Swap-by-swap notes on a minibinder for an AsnC-family regulator from Staphylothermus

The target is an AsnC-family transcriptional regulator from Staphylothermus, possibly just one domain of it.

Target sequence: MKEIIAFLRVEAGKENEILEKLSSLNEVKEACIVFGEYDIIAHFKIDIEEDLLPQATIIKAHRIISEKLHGIEGITDIVFLPVGESFIKRRGPVQVEIPVPINNPTD

Starting binder: MTLRERFQRQLAEQAQRFRELVRDFEEFERTPPEDKEAMEERLERQEEAMILRAENILELWRAIREEERA

Computed backbone of the complex, before any changes:
């Protein structure tokens, strides 16, 4: 089982639609709309077989995720963050929560 | 440099390193088995570096979230 965090950019106005589609995937443990340069953060758990090329684990995970996302229209960019198991276990899941709007410009 | 600027630069670097990994893996797939050993070592180092960078990116993201919640 491999864990991947992904940051996605999506077409404006499709954030909730794409979030719903992502959340319906068995491989997606969590997903959340965020504000900033990216629109959605998603936490994937992928079952990876090590029978052929263990040194290509990131590529295998990417191929699986890309296939699952292929039917979701409006994703314009994805950055994959493969994480080690000890990092996830020590820190728990990525904090995925509905963002509070960015406050006033006094900062 | 702000936390957001560091985060953006690290994400851009991650995306670039991933494109290189895909390219190098495609070359690896086309290489005869007897010539693959050194390529395996390079691919392994590339993957390790991407994992370390990913962990740093997530730490930056958490720090940005905490700063903006304050």
């Amino acid at each position: 089982m491999k864990e991947i965090i992904a940051f996605l950019r999506v077409e404006a106005g499709k954030e909730n639609e794409i979030l719903e589609k992502l959340s319906s995937l068995n491989e997606v443990k969590e997903a959340c709309i965020v504000f900033g340069e990216y629109d959605i953060i998603a936490h994937f758990k992928i079952d990876i077989e090590e029978d052929l090329l263990p040194q290509a684990t990131i590529i295998k995970a990417h191929r699986i995720i890309s296939e699952k996302l292929h039917g979701i229209e409006g994703i314009t960019d994805i950055v994959f963050l493969p994480v080690g198991e000890s990092f996830i276990k020590r820190r728990g899941p990525v904090q995925v929560e509905i963002p509070v709007p960015i406050n006033n410009p006094t900062d | 440099m702000t936390l957001r600027e560091r985060f953006q630069r690290q994400l851009a670097e991650q995306a670039q390193r991933f494109r290189e990994l895909v390219r190098d893996f495609e070359e690896f797939e086309r290489t005869p088995p007897e010539d693959k050993e050194a390529m395996e070592e390079r691919l392994e180092r590339q993957e390790e570096a991407m994992i370390l960078r990913a962990e740093n990116i997530l730490e930056l993201w958490r720090a940005i979230r905490e700063e903006e919640r304050a």

All the structures and binding outcomes below were computed; none was measured.

Trial 1 was Glu55Tyr + Glu68Val, with the starting binder as the reference. Against the target, this form was predicted to perform worse than the reference. Glu55 sits in the binder's second helix, where its side chain hydrogen-bonded to the backbone of target Gly84 and packed against target Phe87. Tyr55 had neither contact and only came near target Ile88 and Arg90. Position 68 had no steady contact before or after. The binder also shifted in its modelled placement, and Leu58 lost its packing on Phe87. The likeliest reason is that the tyrosine did not replace what the glutamate had been doing, though the two swaps were never separated. The starting binder stayed the reference.

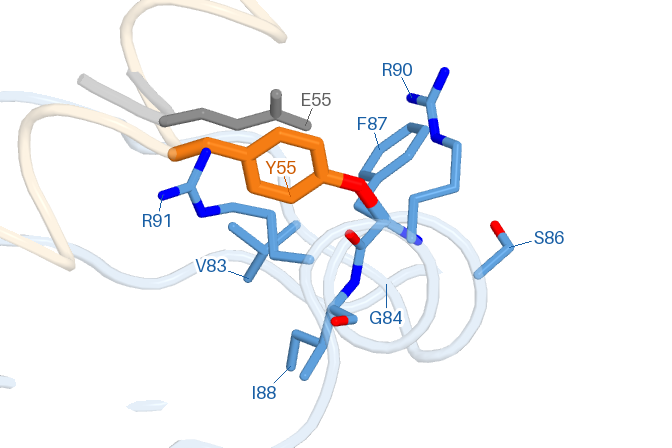
Close-up of Glu55Tyr, old side chain in gray and new one in orange, with target residues including Gly84, Phe87 and Arg90 in blue. Only one of the repeated predictions is pictured each time, with dashes for its possible hydrogen bonds; the description keeps to bonds found in a majority of the models.

Trial 2 was Val22Ile + Ala54Ser. Set against the reference, this variant was predicted to be a far stronger binder of the target. Residue 22 is in the first helix, facing target Ile59: valine only came close to it, while isoleucine packed on it. Residue 54 is in the second helix, over target Leu81 and Pro82. Serine kept that packing and added a side-chain hydrogen bond to the backbone of Pro82. A larger apolar side chain at 22 and a small polar one at 54 both plausibly helped, but the trial cannot divide the credit. This double variant became the reference.

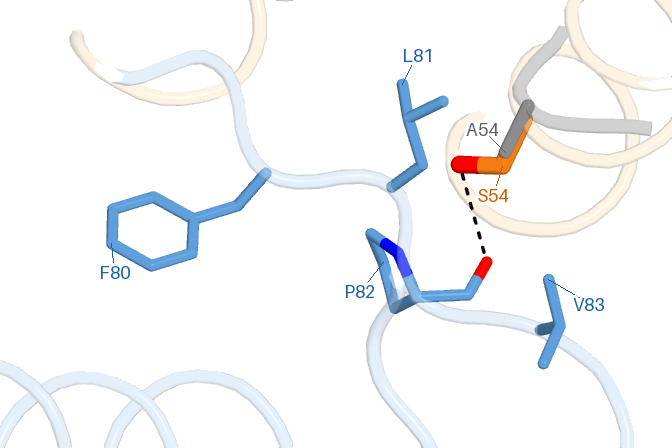
Close-up of Ala54Ser, with target residues Phe80, Leu81, Pro82 and Val83.

Trial 3 was Leu11Met + Arg65Glu. With both made, recognition of the target was predicted to improve. Leu11, in the first helix, already packed on target Tyr38, Val79 and Leu81; Met11 kept all three and reached target Phe7 as well. Position 65, near the end of the second helix, stayed loosely near target Gln95 with either residue. Elsewhere, binder Arg4 gained a hydrogen bond to the backbone of target Phe35, and binder Phe7 gained packing on target Tyr38. Methionine's long, flexible, apolar side chain may suit this patch, although the swap at 65 came along with it. Both swaps were carried forward into the new reference.

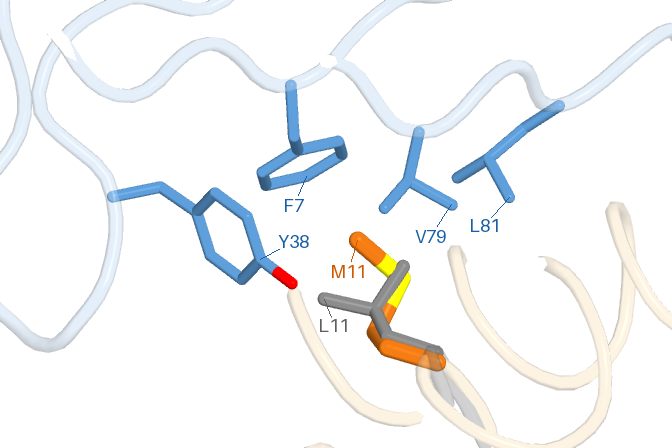
Close-up of Leu11Met, with target residues Phe7, Tyr38, Val79 and Leu81.

Trial 4 was Phe18Tyr + Ile22Leu + Phe25Asn + Ile51Asn. The binder bearing these four was modelled as engaging the target far less tightly than the reference did. In the first helix, Phe25 had packed on target Leu53, Ala56, Ile59 and Arg63; Asn25 touched only Gln55 and Ile59. In the second, Ile51 had packed on target Ile58, Pro82 and Val83, and Asn51 kept only Pro82. Tyr18 gained a hydrogen bond to target His62 but lost packing on Phe80, while Leu22 still packed on Ile59. The placement shifted too. Putting polar asparagines where apolar side chains had packed is a plausible cause, but no single swap can be blamed. The reference did not change.

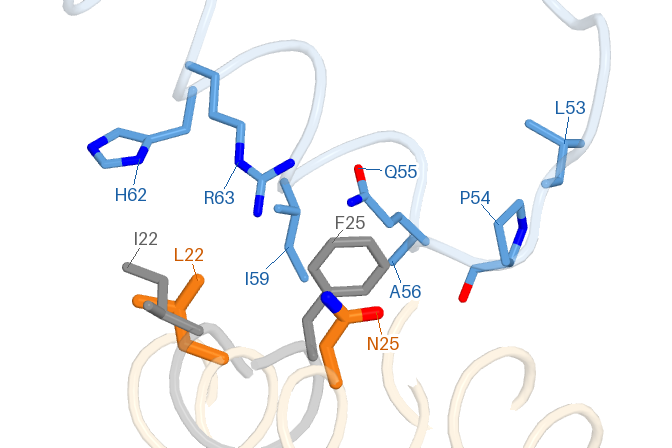
Close-up of Phe25Asn and Ile22Leu, with target residues including Leu53, Ala56, Ile59 and Arg63.

Trial 5 was Arg4Lys + Phe7Ser, both near the start of the first helix. Against the target, this variant was expected to perform worse than the reference. Arg4 had hydrogen-bonded to the backbone of target Phe35, and Lys4 made no steady contact. Binder Phe7 had packed on target Phe7 and Tyr38, and Ser7 touched neither. Nearby, Met11 lost its packing on target Leu81. A small polar serine cannot fill the space of an aromatic ring, which probably contributed, though the change at 4 may have mattered too. The reference stood.

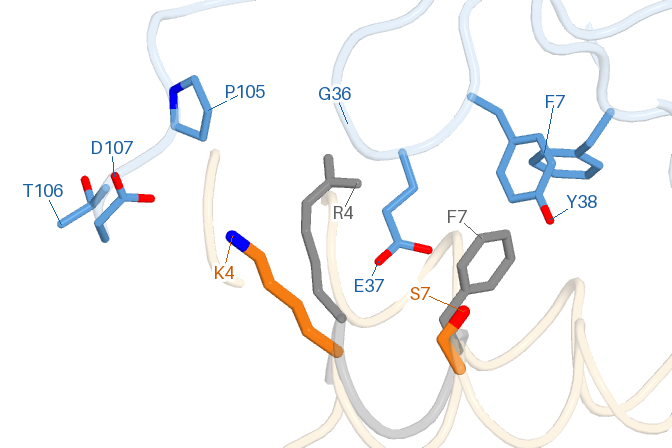
Close-up of Arg4Lys and Phe7Ser, with target residues including Phe7, Glu37 and Tyr38.

Trial 6 was Arg4Tyr + Ala15Trp + Glu40Gln + Glu59Gln. Against the target, this form was predicted to perform far worse than the reference. Tyr4 hydrogen-bonded to the backbone of target Glu37 in place of Phe35's. Trp15 packed on target Val79, which alanine had only approached, and Gln40 kept the packing on target Gln55. In the second helix, Glu59 had packed on target Phe87 and formed a salt bridge with Arg91; Gln59 instead hydrogen-bonded to the backbone of Ile102. The whole binder also shifted. Several of these contacts look like fair exchanges, so they do not explain so large a drop. The reference was kept.

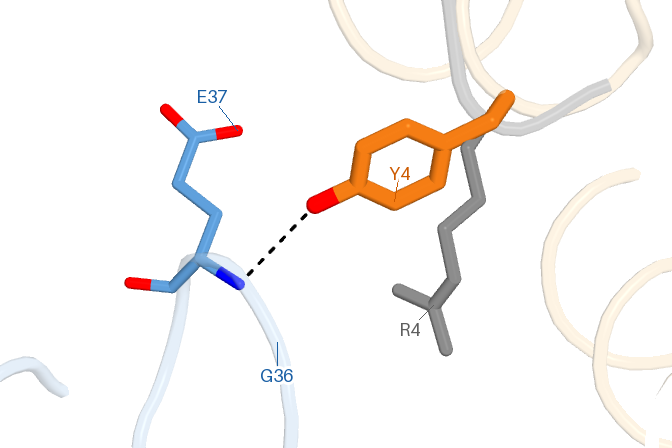
Close-up of Arg4Tyr, the old binder laid onto the new pose, with target residues Gly36 and Glu37.

Trial 7 was Phe25Tyr + Phe28Thr + Ser54Phe + Trp61Met. This variant, set against the reference, was predicted to be a far weaker binder of the target. In the reference, Phe25 and Phe28 both packed on target Leu53, Ser54 sat on Leu81 and Pro82, and Trp61 packed on target Phe7, Val34 and Ile41. With the swaps, the model could not settle on a reliable placement, so no new contacts can be read from it. Changing size or polarity at four contacting positions together may have upset the fit, but nothing here isolates one of them. The reference remained as it was.

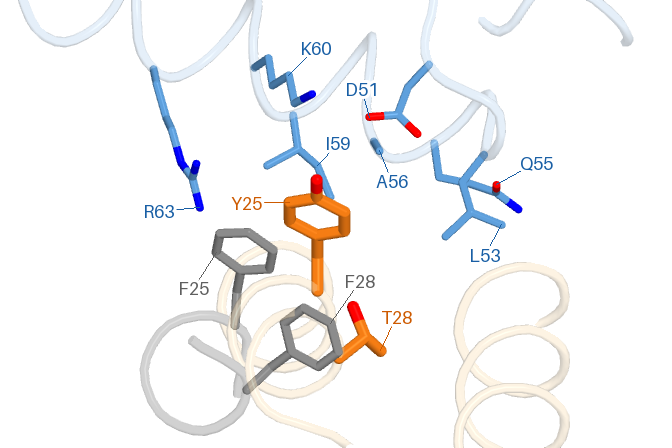
Close-up of Phe25Tyr and Phe28Thr, with target residues including Leu53, Ala56, Ile59 and Arg63.

Trial 8 was Met50Trp + Arg69Glu, both in the second helix. With these made, recognition of the target was predicted to deteriorate. Met50 had only brushed target Pro82, whereas Trp50 packed on both Ile58 and Pro82. Position 69 made no steady contact either way. Across on the first helix, Gln8 lost its hydrogen bond to target Glu37, and Gln14 lost both its packing on Val79 and its hydrogen bond to the backbone of Phe80. The bulky tryptophan may have gained local packing at the first helix's expense. The reference was unchanged.

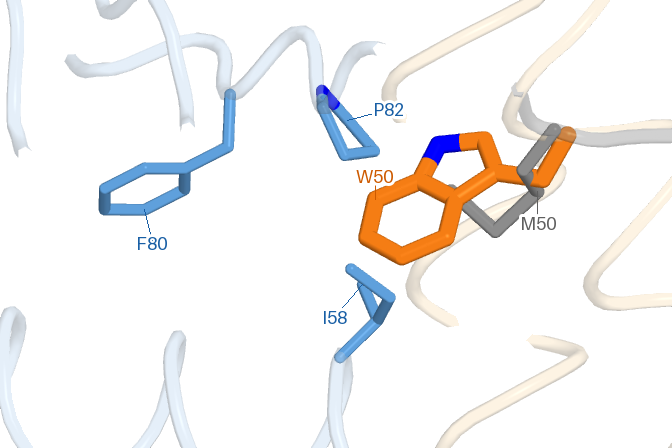
Close-up of Met50Trp, with target residues Ile58, Phe80 and Pro82.

Trial 9 was Leu21Thr + Ser54Ile. The binder bearing both was modelled as engaging the target about as tightly as the reference did. Leu21 had packed on target Ile58 and Ile59; Thr21 only came near Gln55 and Ile59. Ile54 still packed on target Leu81 and Pro82 but gave up the hydrogen bond to Pro82's backbone. The placement shifted, and Phe18 picked up packing on target Ile59 and Pro82 while Ile22 lost its packing on Ile59. Those gains by Phe18 may have offset the losses. The reference was not replaced.

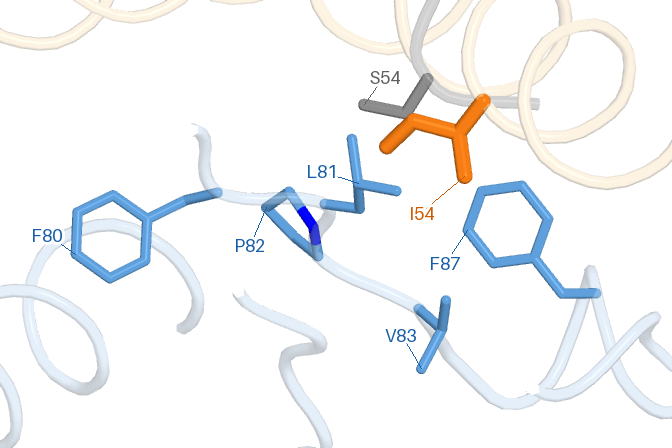
Close-up of Ser54Ile, with target residues including Leu81, Pro82 and Phe87.

Trial 10 was Gln8Arg + Ala15Lys + Glu47Ser + Ile51Thr. Against the target, this variant was expected to perform better than the reference. In the first helix, Arg8 formed a salt bridge with target Glu37, where glutamine had made a hydrogen bond, and Lys15 formed one with target Asp77 while packing on Val79. In the second, the contacts thinned out. Glu47 had packed on target Ala56 and Ile58 and hydrogen-bonded around Thr57 and Ile58, while Ser47 packed only on Gln55. Thr51 kept Val83 but not Ile58 or Pro82. The two new pairs of opposite charge may have outweighed those losses. All four swaps were carried forward into the new reference.

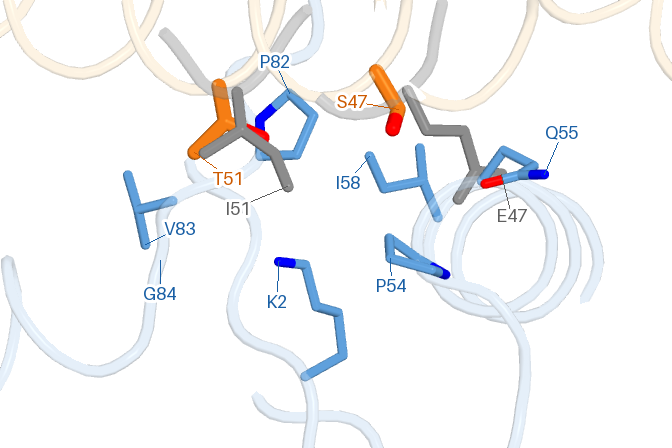
Close-up of Glu47Ser and Ile51Thr, with target residues including Gln55, Ile58, Pro82 and Val83.

Trial 11 was Glu55Ile + Leu58Thr, in the second helix. Against the target, this form was predicted to perform worse than the reference. Ile55 kept its packing on target Phe87 but lost Val83 and the hydrogen bond to Gly84's backbone. Leu58 had packed on target Ile5, Phe7, Leu81 and Phe87, and Thr58 held only Phe87. Glu59 also lost its salt bridge with target Arg91. Threonine is smaller and more polar than leucine, which fits poorly with so apolar a set of neighbors, but the swap at 55 may share the blame. The reference stayed in place.

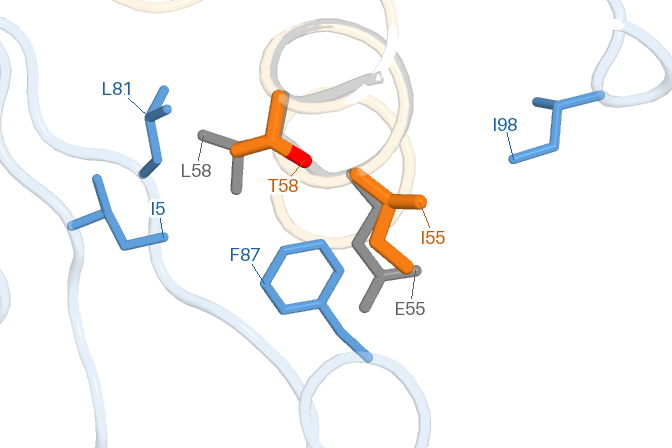
Close-up of Leu58Thr and Glu55Ile, the old binder laid onto the new pose, with target residues Ile5, Leu81, Phe87 and Ile98.

Trial 12 was Gln14Leu + Ile22Leu + Glu29Arg + Arg69Gln. Set against the reference, this variant was predicted to be a far weaker binder of the target. Gln14 had packed on target Val79 and Leu81 and hydrogen-bonded to Phe80's backbone; Leu14 kept only Leu81. Leu22 kept target Ile59 but lost His62. Glu29, late in the first helix, had a salt bridge with target Arg63, and Arg29 had no steady contact. Gln69 lost packing on Ile102. Placing a positive charge where an acid had paired with Arg63 is one likely problem among several. The reference held.

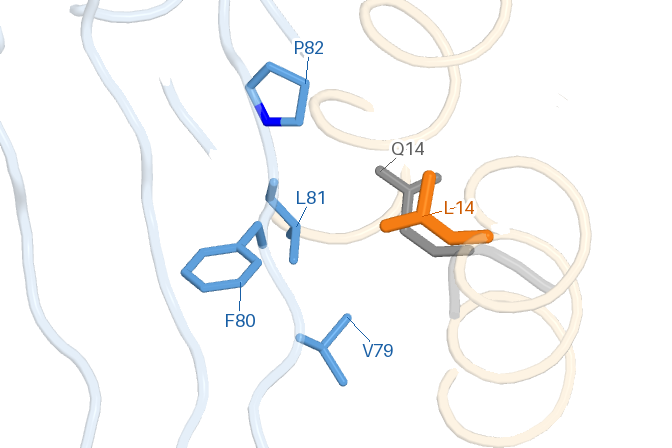
Close-up of Gln14Leu, with target residues Val79, Phe80, Leu81 and Pro82.

Trial 13 was Ile22Val + Glu29Lys + Leu43Phe + Glu44Leu. With these made, recognition of the target was predicted to deteriorate badly. Val22 kept target Ile59 but not His62, and Lys29 lost the salt bridge with Arg63. Phe43 still packed on target Gln55, and Leu44 gained packing on Pro54. Phe18 lost Phe80 and Pro82 while gaining Ile59. Here too a positive residue replaced the acid that had faced Arg63, which may have counted against it, but the four swaps cannot be untangled. The reference was retained.

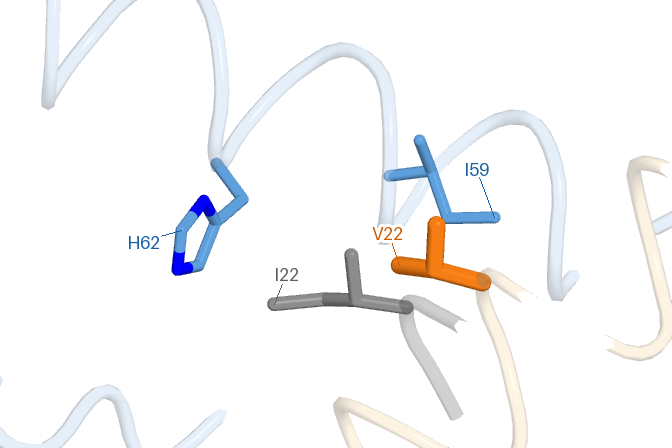
Close-up of Ile22Val, with target residues Ile59 and His62.

Trial 14 was Phe28Arg + Glu29His. The binder bearing both was modelled as engaging the target about as tightly as the reference did. Phe28 had only come near target Leu53, and Arg28 had no steady contact. His29 lost the salt bridge with target Arg63, but binder Glu26, one turn earlier, formed one with the same arginine. That substitute acid may be why the loss cost so little. The reference did not move.

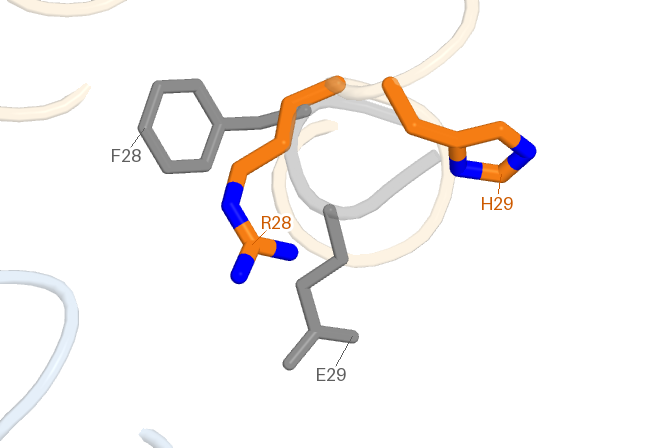
Close-up of Glu29His and Phe28Arg, the old binder laid onto the new pose, with no target residue close enough to be drawn.

Trial 15 was Arg8Lys + Met11Gln + Leu43Met + Arg62Lys. Against the target, this variant was expected to perform on a par with the reference. Lys8 only came near target Glu37, without the salt bridge. Gln11 kept Tyr38 and Val79 but lost target Phe7, and Met43 still packed on Gln55. Arg62 had packed on target Arg91 despite their like charges; Lys62 made no steady contact. Gln14 and Glu59 lost polar contacts as well. The contacts do not explain why these losses left the prediction level. The reference was kept as it stood.

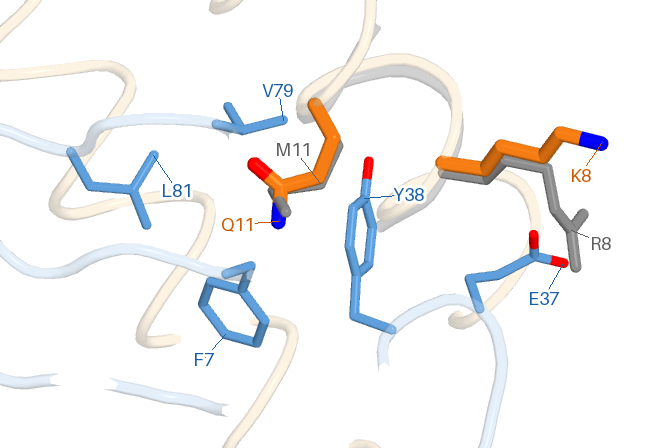
Close-up of Met11Gln and Arg8Lys, with target residues including Phe7, Glu37, Tyr38 and Val79.

Trial 16 was Met11Leu + Ser47Glu. Against the target, this form was predicted to perform worse than the reference. Leu11 kept target Tyr38 and Val79 but lost Phe7. Glu47 gained packing on target Ala56 and Ile58 and hydrogen bonds to the backbone of Thr57 and Ile58. Meanwhile binder Phe7 lost Tyr38, and Gln14 lost Val79 and its hydrogen bond to Phe80's backbone. The gains at 47 apparently did not make up for the losses along the first helix. The reference was unaltered.

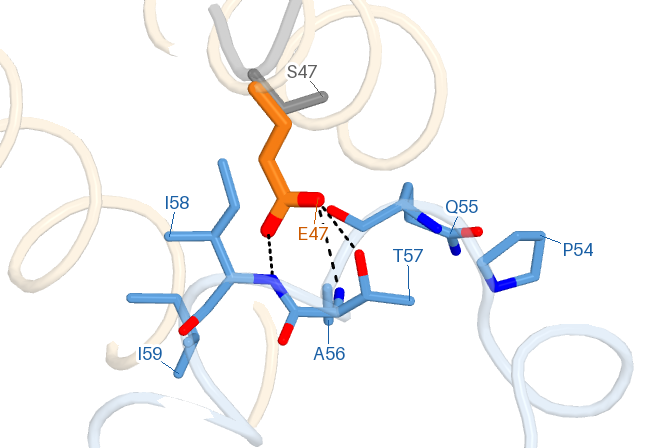
Close-up of Ser47Glu, with target residues including Gln55, Ala56, Thr57 and Ile58.

Trial 17 was Glu59Ala + Arg62Asn, in the second helix. Set against the reference, this variant was predicted to be an equivalent binder of the target. Ala59 gave up the salt bridge with target Arg91, and Asn62 gave up packing on that same arginine, along with an unfavorable closeness of like charges. Glu55 also lost its hydrogen bond to Gly84's backbone. Removing an attraction and a repulsion together may have roughly cancelled out. The reference was left alone.

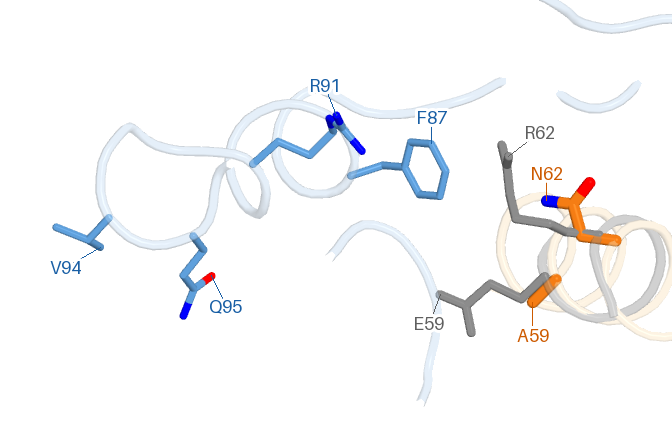
Close-up of Arg62Asn and Glu59Ala, with target residues Phe87, Arg91, Val94 and Gln95.

Trial 18 was Lys15Arg + Phe28Asn, in the first helix. With both made, recognition of the target was predicted to continue essentially unaltered. Arg15 kept the salt bridge with target Asp77 and added a hydrogen bond to Tyr38, but lost the packing on Val79. Asn28 made no steady contact, where phenylalanine had only been near Leu53. Glu26 gained a salt bridge with target Arg63, while Gln14 lost its hydrogen bond to Phe80's backbone. Either positive side chain can pair with Asp77, which may be why the exchange was neutral. The reference was not displaced.

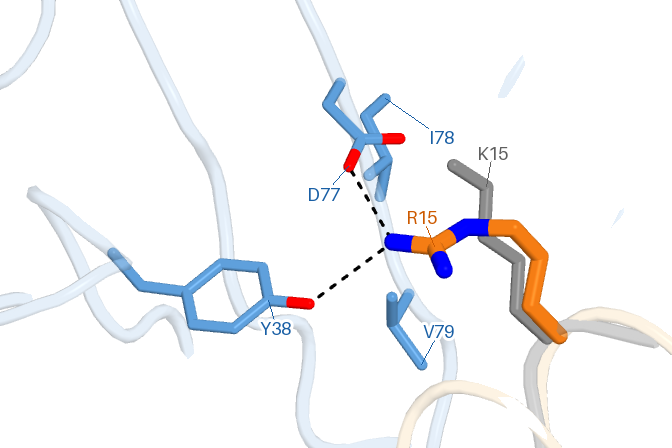
Close-up of Lys15Arg, with target residues Tyr38, Asp77, Ile78 and Val79.

The best design overall is therefore the one from trial 10, predicted to bind far better than the starting binder. It carries Gln8Arg, Leu11Met, Ala15Lys, Val22Ile, Glu47Ser, Ile51Thr, Ala54Ser and Arg65Glu.

Final binder: MTLRERFRRQMAEQKQRFRELIRDFEEFERTPPEDKEAMEERLERQSEAMTLRSENILELWRAIEEEERA

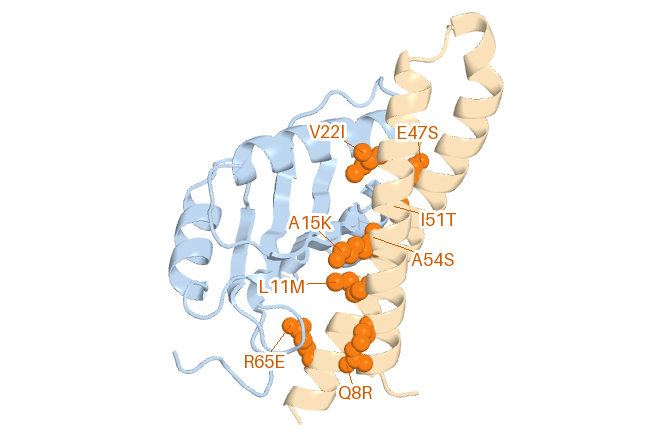
The whole final complex, target in pale blue and binder in pale orange, with the side chains that differ from the start as orange spheres.

What do the predictions favor against this target? First, an apolar face on both helices. On the first, Phe7, Met11, Phe18, Ile22 and Phe25 cover target Phe7, Tyr38, Ile59 and their neighbors; on the second, Leu58 and Trp61 cover Ile5, Phe7, Ile41 and Leu81. Polar or much smaller replacements at 7, 25 and 58 all came in groups that fared worse. The rule is not absolute, since Met11Gln and Leu21Thr each sat in groups that came out level.

Second, matched charge at the edges. A positive residue at 15 suits target Asp77, and arginine at 8 can pair with Glu37, though lysine there came out level in a group. Near target Arg63, keep an acid at 29 or have Glu26 take over, and avoid lysine or arginine at 29. The Glu59 pairing with Arg91 looks dispensable when Arg62 is changed too.

Third, modest side chains that reach the target's backbone. Serine at 54 fits over Leu81 and Pro82, though isoleucine came out level in a pair. Glu55 is worth keeping for Gly84 and Phe87, since both replacements came in pairs that fared worse. Be wary of tryptophan at 50, and don't assume that more contacts at one position, as with glutamate at 47, will improve the whole.